# Fitting a helical minibinder to an integron cassette protein

A phenylalanine sits in a loop of the target, a putative integron gene cassette protein from bacteria. Nearby runs a strand in which threonines alternate with histidine, isoleucine and leucine. The binder was an 86-residue helical miniprotein. Every structure here was modelled, and each gain, loss or preservation of binding was computed rather than measured.

Target sequence: MTKLTTRDSNGHDVRIGDSIRVLSLDMDAFDFLQENERNDIESMIDEVFEVEDTYKSGTAKITKSLNRGRGRSETHTITLLPMQFQLVQSTLAGV

Starting binder: MKKKEESEEIFEIVIEIFKKIINQPPESPKEYKKMRKILKKMLKILLKLMKENEDDPELLNKLLFLYLYVEKVLKEAEKKEKKEKQ

Modelled complex:
């Protein structure tokens, strides 16, 4: 079963497992969240994440995991449009 | 009124209801069951909206994010309910 590829802001093919950098976020989409959650999501800008899934619309799914101490962890999953991310490393980079 | 405007209105209603839910944490097993039922209904509504708006990538992205977030909250509620039961 082949998962869909998407494209990054430069038109490069991106697939599940590739590493992408977040270029921008529409923070209005997160207005319903608490301030600490919005700050955590905003910190993802310029960071690199592994693509977990792709969708027919071209959207990519990524997750940031944060360690809050005392065995607590917090995760933030967001979805990105192609113009919001840039390929950093393909899983096929060894070619 | 067109289908897109109706979808955006329903989306805003779902957001308003969801905000009330996440700001009022459950205090009993009965309240957890009620919250789970509401969240499951929200997931069904969001899936329908996504199917109806496949040609609008920006709206789809917002719907998908909310869907994934509601799903996360539902899974967390189910986990906490199991711990209290055990």
């Amino acid at each position: 079963m082949t998962k869909l590829t998407t494209r990054d802001s430069n038109g490069h093919d991106v697939r599940i497992g590739d590493s992408i950098r977040v270029l921008s976020l529409d923070m209005d989409a997160f207005d319903f969240l608490q301030e600490n959650e919005r700050n955590d999501i905003e910190s993802m800008i310029d960071e690199v994440f592994e693509v977990e899934d792709t969708y027919k619309s071209g959207t990519a799914k990524i997750t940031k995991s944060l360690n809050r101490g005392r065995g607590r962890s917090e995760t933030h999953t967001i979805t990105l449009l192609p113009m919001q991310f840039q390929l950093v490393q393909s899983t096929l980079a060894g070619v | 009124m067109k289908k897109k405007e109706e979808s955006e209105e329903i989306f805003e209603i779902v957001i308003e209801i969801f905000k009330k839910i996440i700001n009022q944490p459950p205090e009993s097993p009965k309240e957890y069951k009620k919250m789970r039922k509401i969240l499951k209904k929200m997931l069904k509504i969001l899936l329908k909206l996504m199917k109806e708006n496949e040609d609008d990538p920006e709206l789809l992205n917002k719907l998908l994010f909310l869907y994934l977030y509601v799903e996360k909250v539902l899974k967390e509620a189910e986990k906490k309910e199991k711990k209290e039961k055990q």

In the starting model, the binder's first helix met target Phe32, while its third helix reached both that loop and the strand around target Thr79. Each trial mutated the baseline, the best binder up to that point.

## 1. Leu68Phe

Binder Leu68, in the third helix, rested against target Lys61. With phenylalanine there, the design ranked lower. The ring kept that contact and added target Thr77 and Thr79, and binder Lys72 gained a salt bridge to target Glu74. These additions did not explain the decline, though a rigid ring may have fitted the strand less comfortably than leucine.

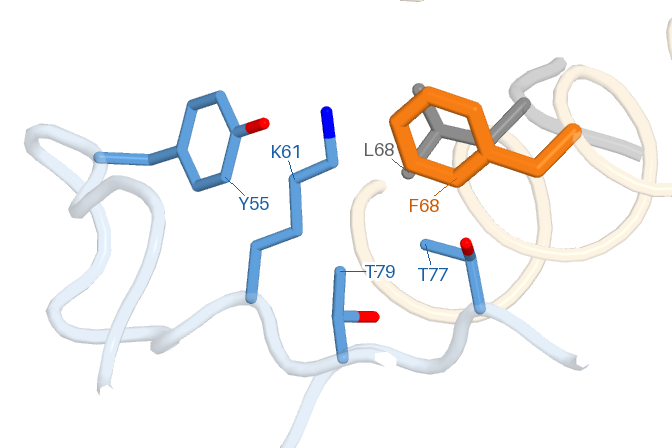
Leu68Phe, with the old side chain gray, the new one orange, and target Tyr55, Lys61, Thr77 and Thr79 blue. These views use one predicted model apiece and draw its polar contacts as dashes; some don't hold up in repeat predictions, and the text doesn't count them.

## 2. Glu58Ile + Lys62Leu + Lys72His

In the third helix, Glu58 grazed target Leu81, Lys62 grazed target Asp26, and Lys72 hydrogen-bonded to the backbone of target Thr75. The combination was predicted to be very harmful, and the binder could not be placed reliably. Histidine may have been too short to keep the backbone bond, but its effect could not be separated from the others.

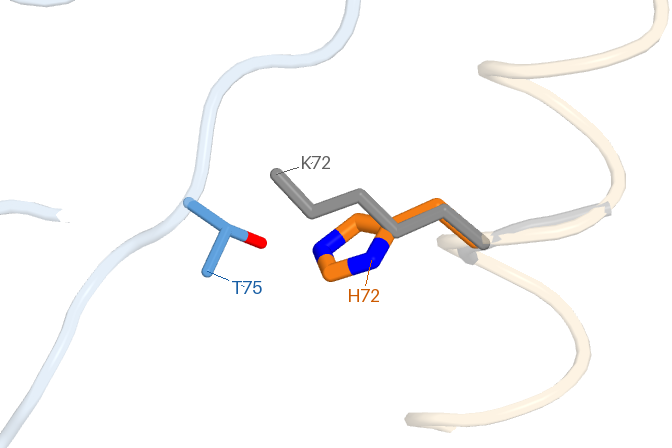
Lys72His beside target Thr75, with the variant laid onto the earlier design's pose.

## 3. Phe18Trp + Asn61Asp + Tyr69Arg

Phe18, in the first helix, touched target Phe32. In the third, Asn61 hydrogen-bonded to target Thr79, while Tyr69 lay against target Phe32 and Leu33 and bonded to Glu37. This variant ranked far lower and had no dependable binding arrangement. Both the loop and strand contacts had been altered, so either could have been responsible.

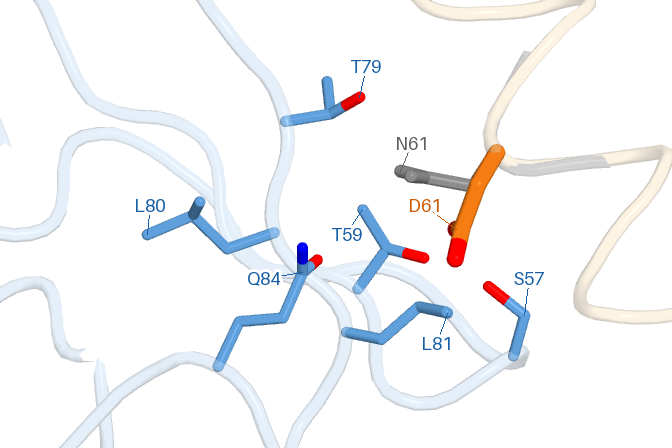
Asn61Asp near target Thr59, Thr79 and Leu81, with the variant superimposed on the earlier pose.

## 4. Asn61Asp

Binder Asn61 touched target Leu81 as well as bonding to Thr79. Changing it alone to aspartate was predicted to be very harmful, leaving the binder's position uncertain. Aspartate has nearly the same shape, but it is charged and lacks the amide's hydrogen-bond donor, which probably mattered beside Thr79. This mutation could have accounted for the previous result by itself.

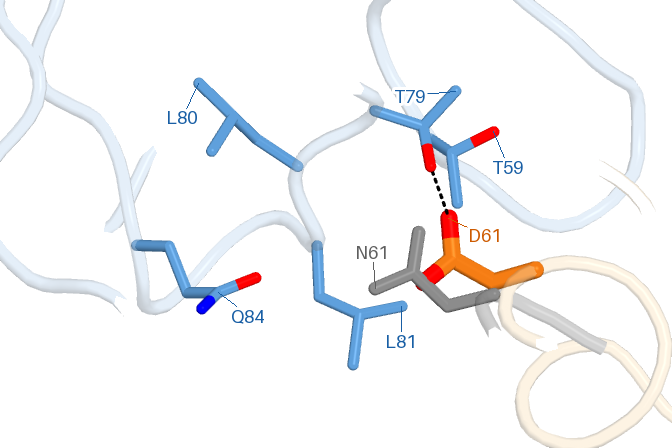
Asn61Asp among target Thr59, Thr79, Leu81 and Gln84.

## 5. Glu58Asp + Leu68Gln

Binder Glu58 only skimmed target Leu81, and Leu68 leaned on target Lys61. The pair ranked far lower, with no trustworthy model of the complex. Glutamine may have weakened a nonpolar contact, and aspartate favors helices less than glutamate does, but neither was tested alone.

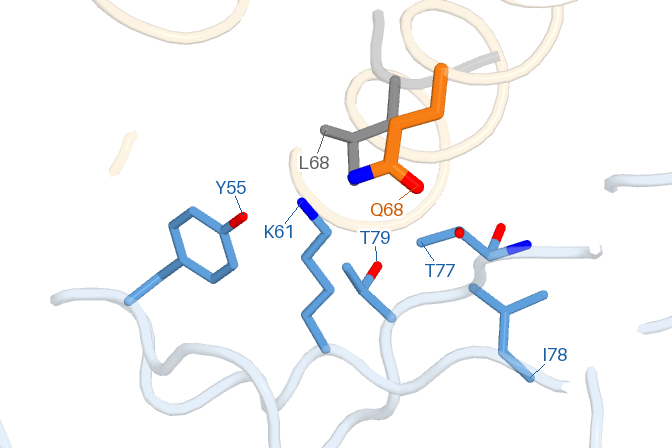
Leu68Gln facing target Tyr55, Lys61 and Thr77.

## 6. Lys2Ser + Asn61Val + Leu68Phe

Lys2, near the binder's amino terminus, had no lasting target contact. Asn61 bonded to target Thr79, and Leu68 met target Lys61. The design ranked lower, and its placement was unresolved. Phe68 had already been unfavorable alone, and valine's side chain could not have reproduced the amide's hydrogen bonding.

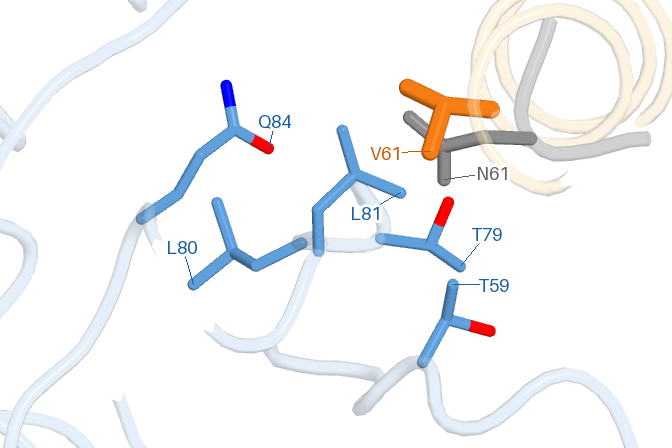
Asn61Val near target Thr59, Thr79 and Leu81.

## 7. Lys19Tyr + Pro57Val + Tyr69Asn

Binder Lys19 lay against target Phe32 from the first helix, and Pro57 brushed target Leu81 from the third. Tyr69 contacted target Phe32, Leu33 and Glu37. Together the mutations were predicted to be very harmful, and no convincing complex emerged. Removing the tyrosine ring from the hydrophobic loop was a plausible cause, although it was not isolated.

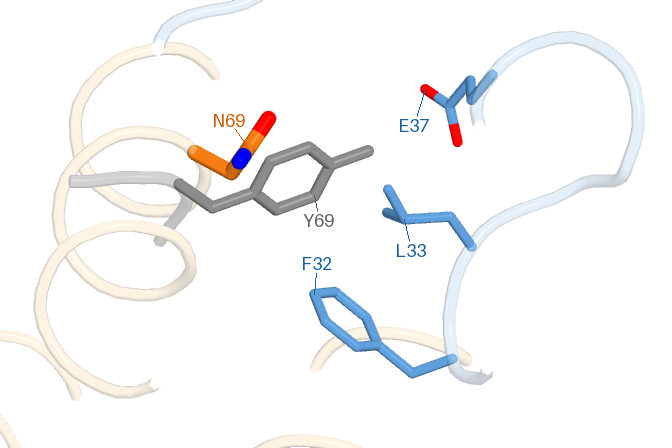
Tyr69Asn opposite target Phe32, Leu33 and Glu37.

## 8. Asn61Lys

In this baseline, Asn61 was the binder's hydrogen-bonding link to target Thr79. Lysine in its place ranked far lower, and the binding geometry became uncertain. Its long, flexible side chain probably could not replace the compact amide on the strand, and nothing else appeared to compensate.

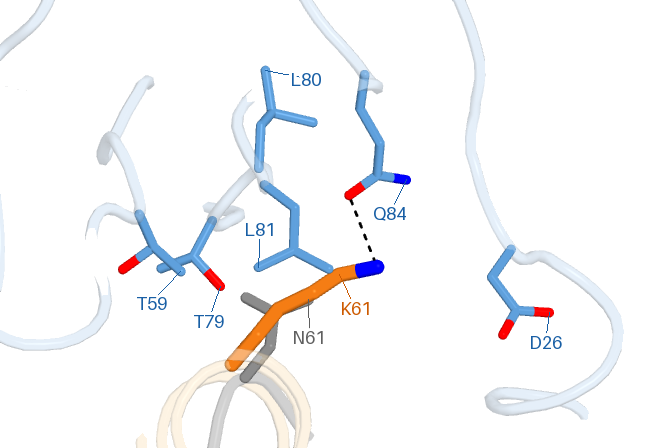
Asn61Lys amid target Asp26, Thr79, Leu81 and Gln84.

## 9. Leu60His

Leu60, in the binder's third helix, made only glancing contact with target Ser57. Histidine was predicted to be helpful and entered the baseline. Its ring settled against Ser57 and hydrogen-bonded to it, while binder Leu64 gained contact with target Thr59. A polar ring probably suited the small hydroxyl-bearing residue better than leucine had.

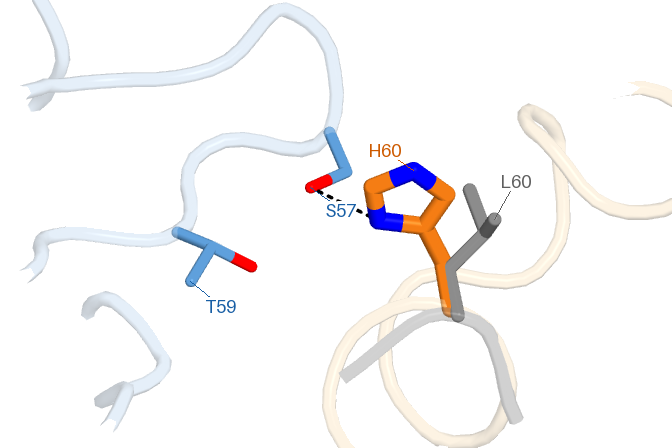
Leu60His beside target Ser57 and Thr59.

## 10. Ile15Ala + Asn23Lys + Phe65Asn

In the first helix, Ile15 touched target Phe32 and Asn23 had no consistent partner. Phe65, in the third, lay among target Phe30, Phe32, Leu33 and Ile78. The variant ranked higher, and all three mutations were carried forward.

Asn65 stayed against Phe30 and Ile78 while hydrogen-bonding to target Thr79 and its backbone. Ala15 now only brushed Phe32, and Lys23 just reached target Gln34. Binder Asn61 bonded to the Thr79 backbone, and Leu68 shifted from target Lys61 to Thr77. Directional bonds to the strand may have outweighed the lost hydrophobic bulk, but the credit belonged to the set.

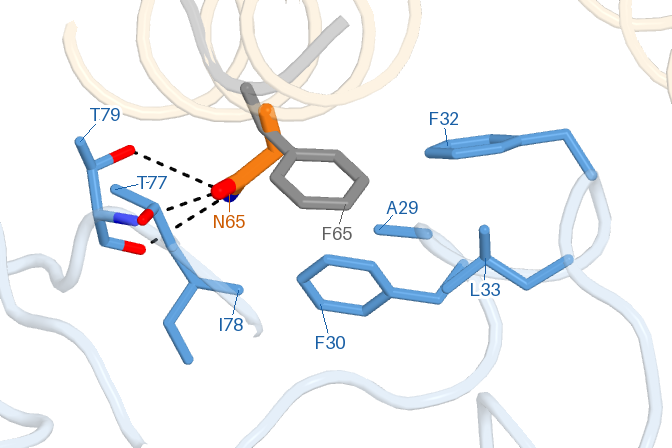
Phe65Asn among target Phe30, Phe32, Ile78 and Thr79.

## 11. Lys19Asn + Asn65Val

Binder Lys19 rested on target Phe32, and Asn65 bonded to target Thr79. This pair was predicted to be harmful. Asn19 gained a bond to the Phe32 backbone, but Val65 offered only nonpolar contact with target Phe30 and Phe32. Binder Asn61 also lost its bond to the Thr79 backbone, suggesting that the neighboring asparagines had held the strand together.

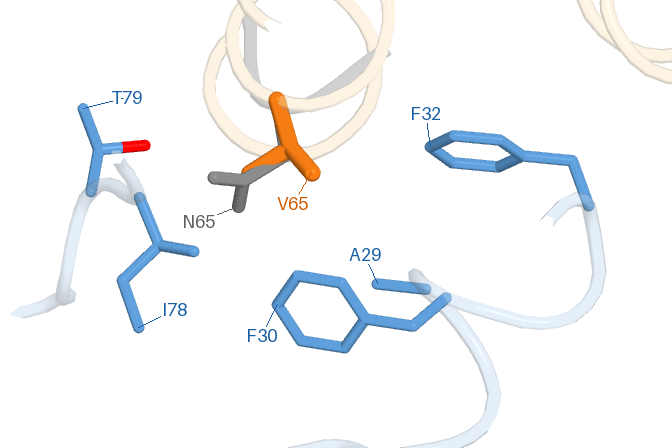
Asn65Val near target Phe30, Phe32 and Thr79.

## 12. Glu58Gln + Lys62Met + Leu68Pro

Binder Glu58 and Lys62 lightly touched target Leu81 and Ala29, respectively, while Leu68 covered target Thr77 and Ile78. The design ranked lower. Gln58 remained marginal, Met62 had no regular partner, and Pro68 scarcely reached Thr77. Binder Asn61 lost its bond to the Thr79 backbone, and Tyr69 lost target Phe30 and Ile41. Proline, which lacks a backbone NH, may have distorted the helix carrying them.

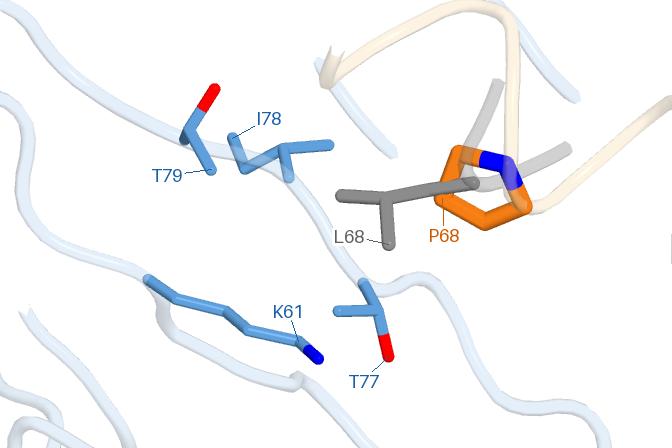
Leu68Pro opposite target Thr77, Ile78 and Thr79.

## 13. Ile22Leu + Glu54Gln + Lys62Phe

Ile22, in the first helix, skimmed target Phe32, Leu33, Gln34 and Glu37. Glu54, in a binder loop, brushed target Lys56 and Ser57, and Lys62 grazed target Ala29. The combination ranked far lower. Phe62 pressed against Ala29, Leu22 kept only slight contact with Gln34, and Gln54 lost its partners. Binder Lys19 left target Phe32, and Tyr69 left Phe30 and Ile41. The added ring might have displaced the binder, though no single cause was established.

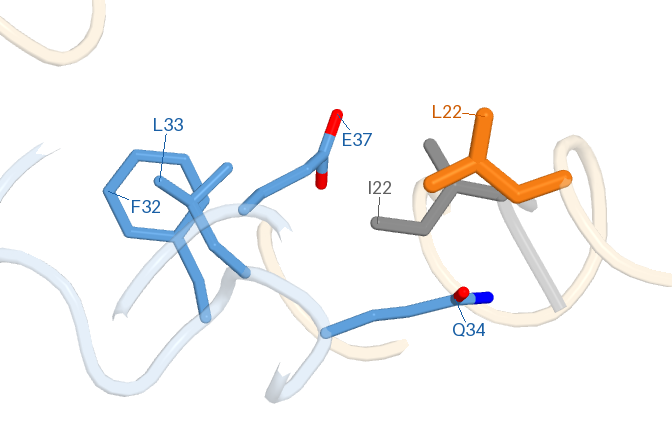
Ile22Leu beside target Phe32, Leu33, Gln34 and Glu37.

## 14. Glu58Ile + Asn61Arg + Lys62Asn

Binder Glu58 and Lys62 were peripheral, near target Leu81 and Ala29, whereas Asn61 bonded to target Thr79 and touched Thr59 and Leu81. The mutations were predicted to be harmless but brought no clear gain, so the baseline stood.

Ile58 and Asn62 remained peripheral. Arg61 gave up Thr79 for a salt bridge to target Asp26 and a hydrogen bond to Gln84. Unlike the earlier lysine, it had Asn65 nearby to hold the strand, which may have helped make the exchange tolerable.

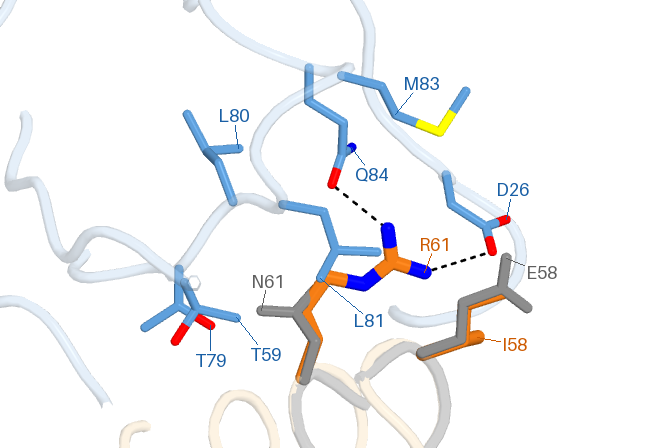
Asn61Arg and Glu58Ile near target Asp26, Thr79, Leu81 and Gln84.

## 15. Tyr69Glu

Binder Tyr69 now contacted target Phe30, Phe32, Leu33, Ile41 and Ile78 and hydrogen-bonded to His76. Glutamate was predicted to be harmful. It retained only the contacts with Phe32 and Leu33 and brought a negative charge close to target Glu37. Lost aromatic packing and charge repulsion probably both contributed.

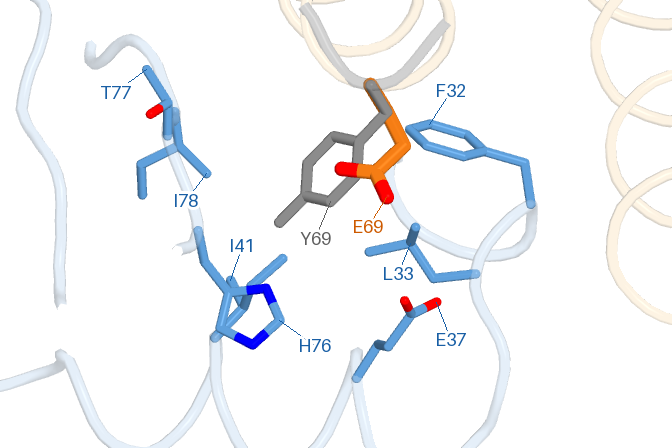
Tyr69Glu among target Phe32, Leu33, Glu37 and His76.

## 16. Ile22Thr + Lys80Met

Binder Ile22 lightly touched the target's Phe32 loop and Glu37, while Lys80, in the third helix, had no persistent contact. The pair ranked higher and became the baseline.

Thr22 merely grazed target Gln34, and Met80 stayed off the interface. Binder Lys19, however, bonded to the backbone of target Asp31 and, through its own backbone, to Gln34, which Lys23 also pressed against. His60 lost its bond to target Ser57, and Tyr69 lost Ile41. The smaller threonine may have let the first helix settle closer, although neither mutation was tried alone.

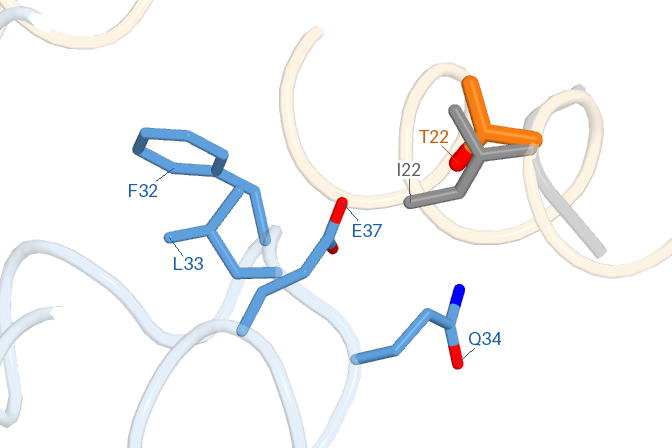
Ile22Thr next to target Phe32, Leu33, Gln34 and Glu37.

## What the target wanted

The best design carried Ile15Ala + Ile22Thr + Asn23Lys + Leu60His + Phe65Asn + Lys80Met. It ranked far higher than the start, with a confidently predicted interface.

Final binder: MKKKEESEEIFEIVAEIFKKITKQPPESPKEYKKMRKILKKMLKILLKLMKENEDDPELHNKLLNLYLYVEKVLKEAEKMEKKEKQ

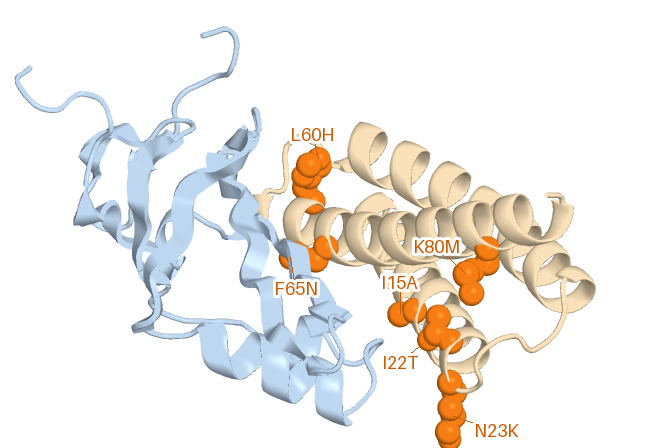
The final complex, with the target pale blue, the binder pale orange and the mutated side chains as orange spheres.

The predictions favored a nonpolar surround for target Phe32, supplied by binder Phe11, Ala15, Phe18, Leu66, Tyr69 and the chain of Lys19. Position 69 suited a large aromatic residue that could span the hydrophobic patch and bond to target His76.

Along the strand, they favored neutral amides at binder positions 61 and 65, both bonding to target Thr79. Arginine at 61 was tolerated in a combination where Asn65 was present. Binder Leu64 and Leu68 provided the flanking packing, and Lys72 reached target Glu74 and the Thr75 backbone. At the edges, the preferred designs had histidine at 60 against target Ser57, and Thr22 and Lys23 near target Gln34.

The predictions argued against aspartate or lysine at 61, glutamate at 69 and phenylalanine at 68. Valine at 65 and glutamine or proline at 68 were also suspect, though seen only in combinations. Extra bulk did not reliably help, and the favored designs paired nonpolar packing at the loop with hydrogen bonds to the strand.